# Reshaping a minibinder for a bacterial NadR/Ttd14 AAA domain-containing protein

Target sequence: MRRQIVTGAPGAGKTTVLRLLAAAGHTVVPEAATDLIEAAQADGDDTPWERTDFTERVAALQRDRQTEAAALPGPVQWFDRSPVCTLALARYTGAPVGPVLAAELDRIQGLYEPRVLLFDLLGSITATPVRRIGLDEARRVEHVHVEAYTEHGYTVVRVPAAAPAHRARRTLDLAATP

Starting binder: MKLTEEEIEELEEELLGEDAARQYVIKVEKLKELKKKSGGSEAEKIDKIIEKLYEIIYELWTNS

All structures and outcomes here are computed predictions, untested by experiment.

## Helices 2 and 3 of the binder

The first candidate changes tyrosine 24 to proline, isoleucine 26 to lysine and tyrosine 54 to arginine. On the target, Tyr24 hydrogen-bonds to Thr93 and Glu137, Ile26 touches Gly94, and Tyr54 meets Thr47, Trp49 and Glu50. With these mutations, predicted affinity rises, making this the parent for further changes. Arg54 forms a salt bridge with target Glu50, a plausible source of the gain, though Pro24 against Thr93 or Lys26 against Gly94 may contribute.

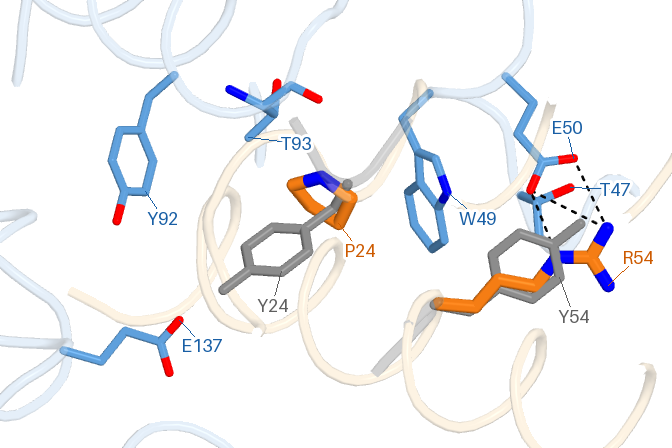
Tyrosine 54 to arginine and tyrosine 24 to proline (old side chains gray, new orange), with target Trp49, Glu50 and Thr93 in blue. The close-ups each come from a single predicted structure, whose polar contacts are dashed; only those that persist from model to model count as bonds in the text.

Next come tyrosine 58 to leucine and leucine 60 to tyrosine. Tyr58 rests on target Ile37 and Trp49, and Leu60 on Ile133 and Val141. Predicted affinity falls steeply relative to the parent. Leu58 keeps the same partners, while Tyr60 leaves target Ile133 and hydrogen-bonds to Glu137. A phenol may fit that aliphatic site poorly, or the ring at 58 may be missed.

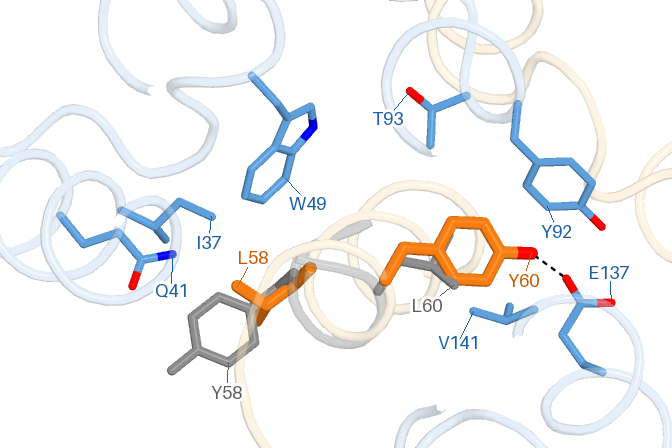
Leucine 60 to tyrosine and tyrosine 58 to leucine, with target Ile37, Trp49, Glu137 and Val141.

Tryptophan 61 to tyrosine is paired with serine 64 to threonine. Trp61 fills a largely hydrophobic target pocket including Ile37, Phe54 and Leu89, and Ser64 hydrogen-bonds to target Lys14. The computed verdict is essentially no change, and the parent stays. Tyr61 reaches less of the pocket but adds a possibly compensating hydrogen bond to target Thr93; Thr64 only grazes the surface.

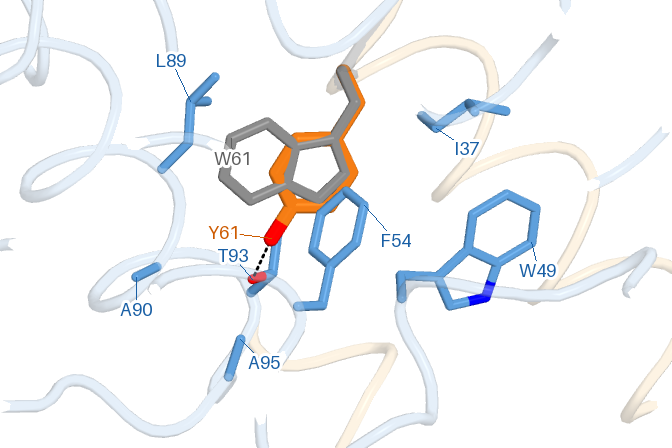
Tryptophan 61 to tyrosine, with target Ile37, Phe54, Leu89 and Thr93.

Now take proline 24 to tyrosine, valine 25 to leucine and arginine 54 to tyrosine. Pro24 and Val25 lie against target Thr93, and Arg54 pairs with Glu50. The modelled hold is far looser, and the mutations are dropped. The binder cannot be placed reliably, so blaming the lost salt bridge is conjecture.

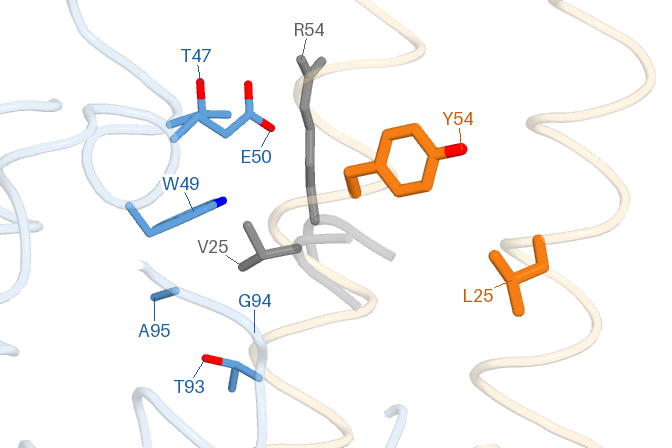
Arginine 54 to tyrosine and valine 25 to leucine, overlaid on the parent's pose near target Trp49, Glu50 and Thr93.

Another candidate changes glutamate 18 to methionine, glutamate 55 to tyrosine and threonine 62 to isoleucine. On the target, Glu18's backbone bonds to Arg140, Glu55 pairs with Arg132, and Thr62 touches Thr34 and Ile37. If you make these mutations, predicted binding goes down. Tyr55 gives up the salt bridge and Ile62 a backbone hydrogen bond to target Thr34, which may outweigh Tyr55's new contact with target Val130.

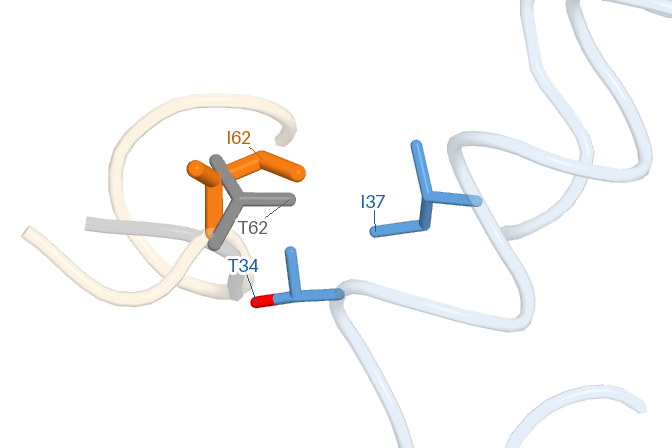
Threonine 62 to isoleucine, with target Thr34 and Ile37.

## Around the target's Tyr92, Thr93 and Trp49

Arginine 22 to glycine and glutamine 23 to asparagine alter the binder loop before helix 2. Arg22 leans on target Tyr92, and Gln23 hydrogen-bonds to the backbone of Arg91 and Tyr92. Should the binder carry both, its affinity is expected to fall. Those bonds disappear, as does Val25's backbone bond to target Thr93. Probably the shorter amide cannot reach, and glycine may loosen the loop.

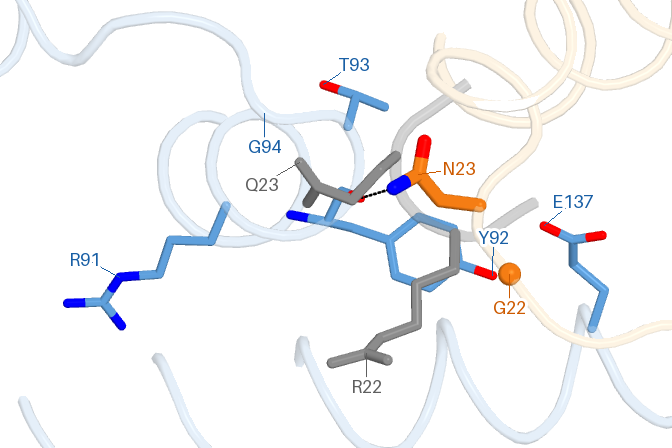
Glutamine 23 to asparagine and arginine 22 to glycine, with target Arg91, Tyr92 and Thr93.

Valine 28 to alanine, isoleucine 57 to phenylalanine and leucine 60 to proline come together. On the target, Val28 brushes Glu50, Ile57 contacts Trp49, and Leu60 sits against Ile133 and Val141. For this variant, computed affinity drops sharply. No dependable complex emerges; proline, lacking a backbone NH, could disrupt the end of helix 3, though its effect is not isolated.

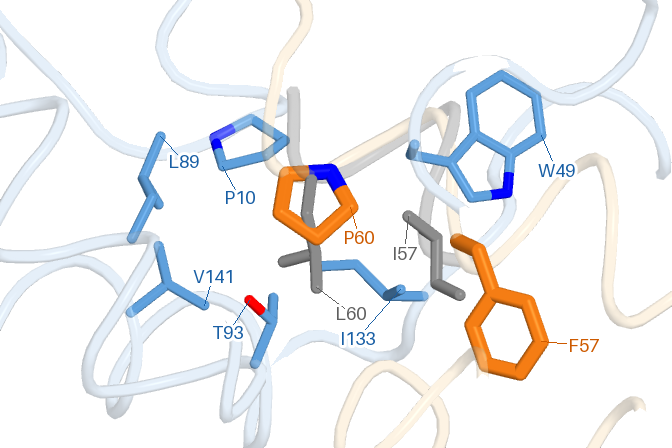
Leucine 60 to proline and isoleucine 57 to phenylalanine, with target Trp49, Ile133 and Val141.

The next mutations are alanine 20 to isoleucine, lysine 26 to isoleucine and isoleucine 57 to methionine. Ala20 skims target Glu137, while Lys26 touches Gly94 and Ile57 touches Trp49. If these are introduced, the prediction is impaired binding. All three replacements pack against those same partners, so the direct contacts do not explain the loss.

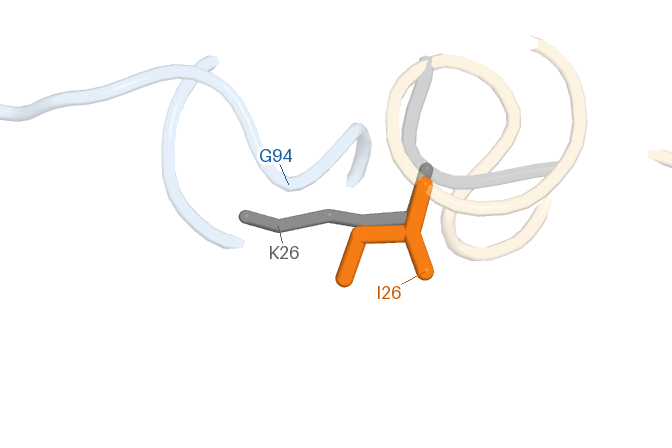
Lysine 26 to isoleucine, with target Gly94.

Valine 25 to leucine accompanies asparagine 63 to aspartate. Val25 contacts target Thr93 and Gly94, and Asn63's backbone bonds to target Arg81. The modelled hold is tighter, and this candidate becomes the parent. Leu25 keeps the backbone bond to Thr93 and extends to target Trp49, Glu50 and Ala95, while Asp63 forms a salt bridge with Arg131. Fuller packing, charge pairing or both could be responsible.

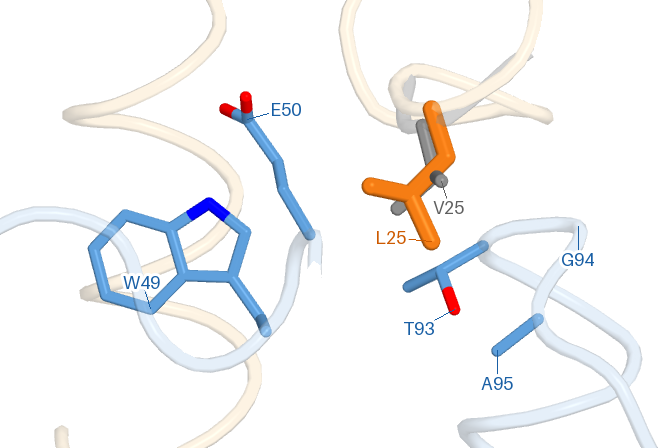
Valine 25 to leucine, with target Trp49, Glu50, Thr93, Gly94 and Ala95.

## The binder's loops and their neighbouring helices

Consider glutamate 18 to phenylalanine, alanine 20 to arginine and aspartate 63 to threonine. Glu18 and Ala20 make backbone hydrogen bonds to target Arg140 and Glu137, and Asp63 pairs with Arg131. Make these changes and predicted binding goes down. Arg20 gains a salt bridge to target Glu137, but the Arg131 bridge and Gln23's side-chain hydrogen bonds vanish, apparently a poor trade.

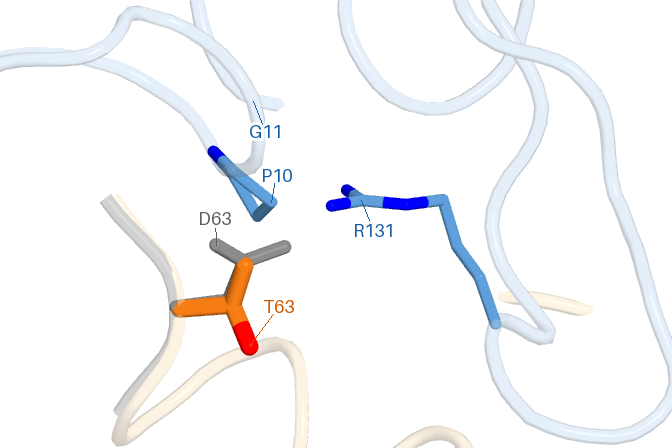
Aspartate 63 to threonine, with target Pro10, Gly11 and Arg131.

Isoleucine 57 to methionine and leucine 60 to glutamate replace the side chains lying, respectively, on target Trp49 and on Ile133 and Val141. Should the binder carry both, its predicted affinity falls a long way. There is no trustworthy binding geometry to inspect, but burying a carboxylate among hydrocarbons is the likelier culprit.

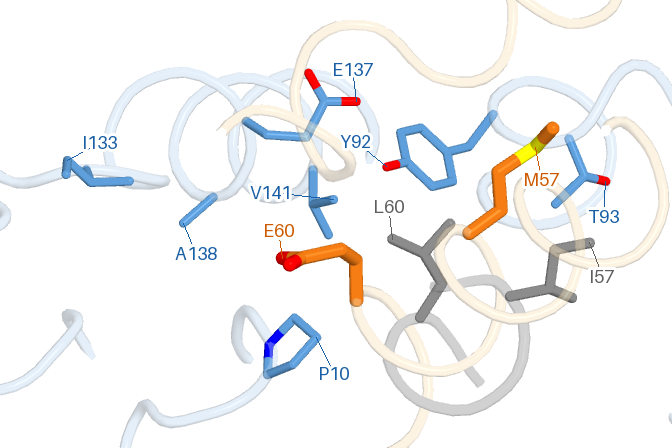
Leucine 60 to glutamate and isoleucine 57 to methionine, with target Thr93, Ile133 and Val141.

Proline 24 to tyrosine is now combined with serine 38 to asparagine and serine 41 to lysine. Pro24 rests on target Thr93; neither serine makes a lasting contact. Computed affinity rises relative to the parent, and all three are carried forward. Tyr24 packs against and hydrogen-bonds to target Trp49 and Glu50, and its backbone bonds to Thr93. It probably drives the gain, although Asn38 and Lys41 could act indirectly. Since the starting Tyr24 faces target Glu137 instead, and Tyr24 with Leu25 fares badly alongside Tyr54, its value seems to depend on its neighbours.

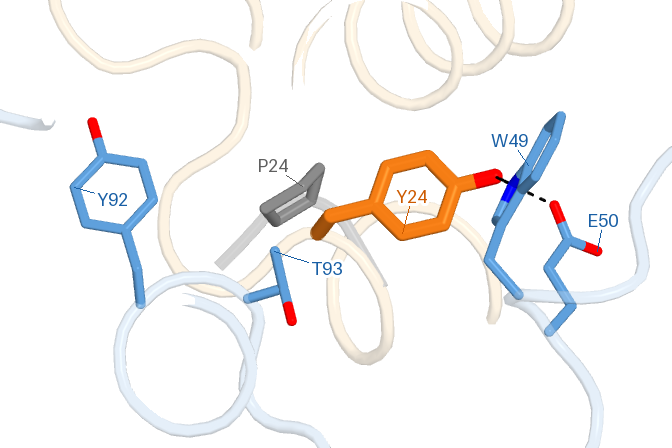
Proline 24 to tyrosine, with target Trp49, Glu50, Tyr92 and Thr93.

Aspartate 19, arginine 22 and arginine 54 each go to tyrosine next. On the target, Asp19 pairs with Arg140, Arg22 touches Tyr92 near the like-charged Arg140, and Arg54 pairs with Glu50. The predicted verdict is severe impairment. The binder's placement becomes uncertain, perhaps because those salt bridges can no longer form.

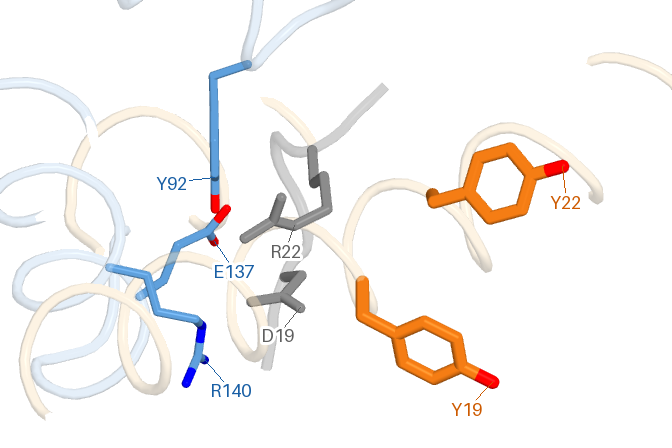
Arginine 22 and aspartate 19 to tyrosine, overlaid on the parent's pose near target Tyr92, Glu137 and Arg140.

Another candidate changes glutamate 55 to aspartate and serine 64 to threonine. Glu55 pairs with target Arg132, and Ser64 hydrogen-bonds to Gly13 and Lys14. The modelled hold is about the same, so the parent is retained. Asp55 preserves the salt bridge and Thr64 the backbone bonds, which probably explains the tolerance.

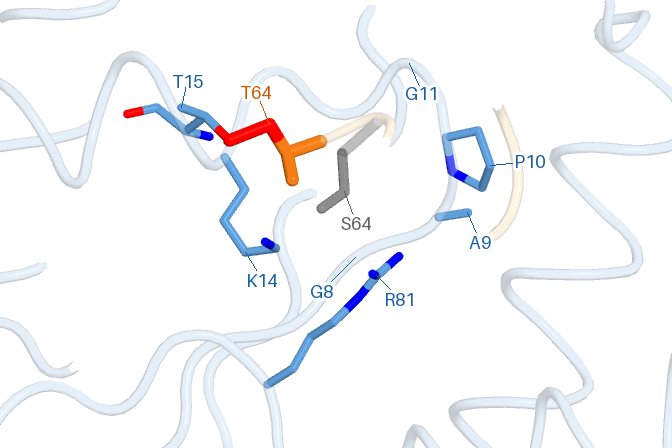
Serine 64 to threonine, with target Gly11, Lys14 and Thr15.

Then come arginine 22 to tyrosine, glutamine 23 to isoleucine and glutamate 55 to serine. On the target, Arg22 contacts Tyr92, Gln23 bonds to the Arg91 and Tyr92 backbone, and Glu55 pairs with Arg132. If you make these mutations, predicted binding drops greatly. No convincing bound arrangement results; losing the amide and the negative charge could both matter, as could the new ring.

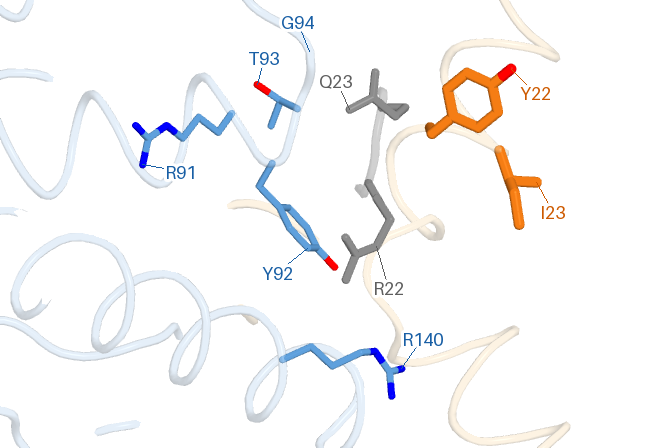
Arginine 22 to tyrosine and glutamine 23 to isoleucine, overlaid on the parent's pose near target Arg91, Tyr92 and Arg140.

## The whole interface

The best design is the candidate that restores Tyr24 and adds Asn38 and Lys41. It also inherits Leu25, Lys26, Arg54 and Asp63, and is predicted to bind far better than the start.

Final binder: MKLTEEEIEELEEELLGEDAARQYLKKVEKLKELKKKNGGKEAEKIDKIIEKLREIIYELWTDS

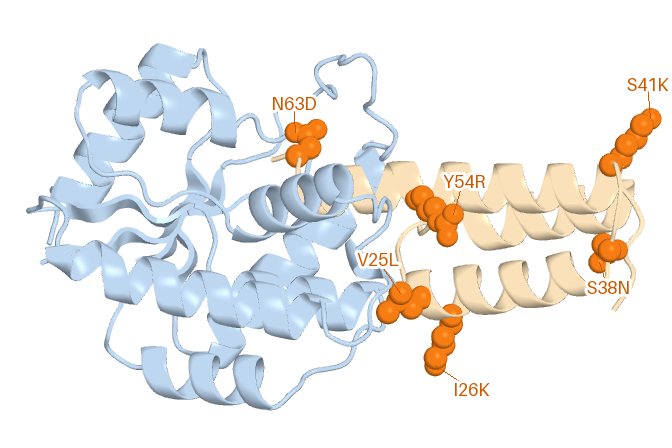
The final complex, with the target pale blue, the binder pale orange and side chains that differ from the start as orange spheres.

The predictions favor a hydrophobic face on binder helix 3: Ile57 and Tyr58 against target Trp49, Leu60 against Ile133 and Val141, and an aromatic at 61, tryptophan or tyrosine, in the target's Phe54 pocket. They also favor Gln23, Tyr24 and Leu25 hydrogen-bonded along the target backbone from Arg91 to Thr93, with the tyrosine preferred when Leu25 and Arg54 are both present.

Around this core, they favor complementary charges: binder Arg54 for target Glu50, and acidic residues at 55 for Arg132, at 59 and 63 for Arg131, and at 18 and 19 for Arg140. They disfavor candidates that remove these charges, replace Arg22 and Gln23, or put tyrosine, proline or glutamate at 60. Because every candidate combines mutations, each single-position preference remains an inference.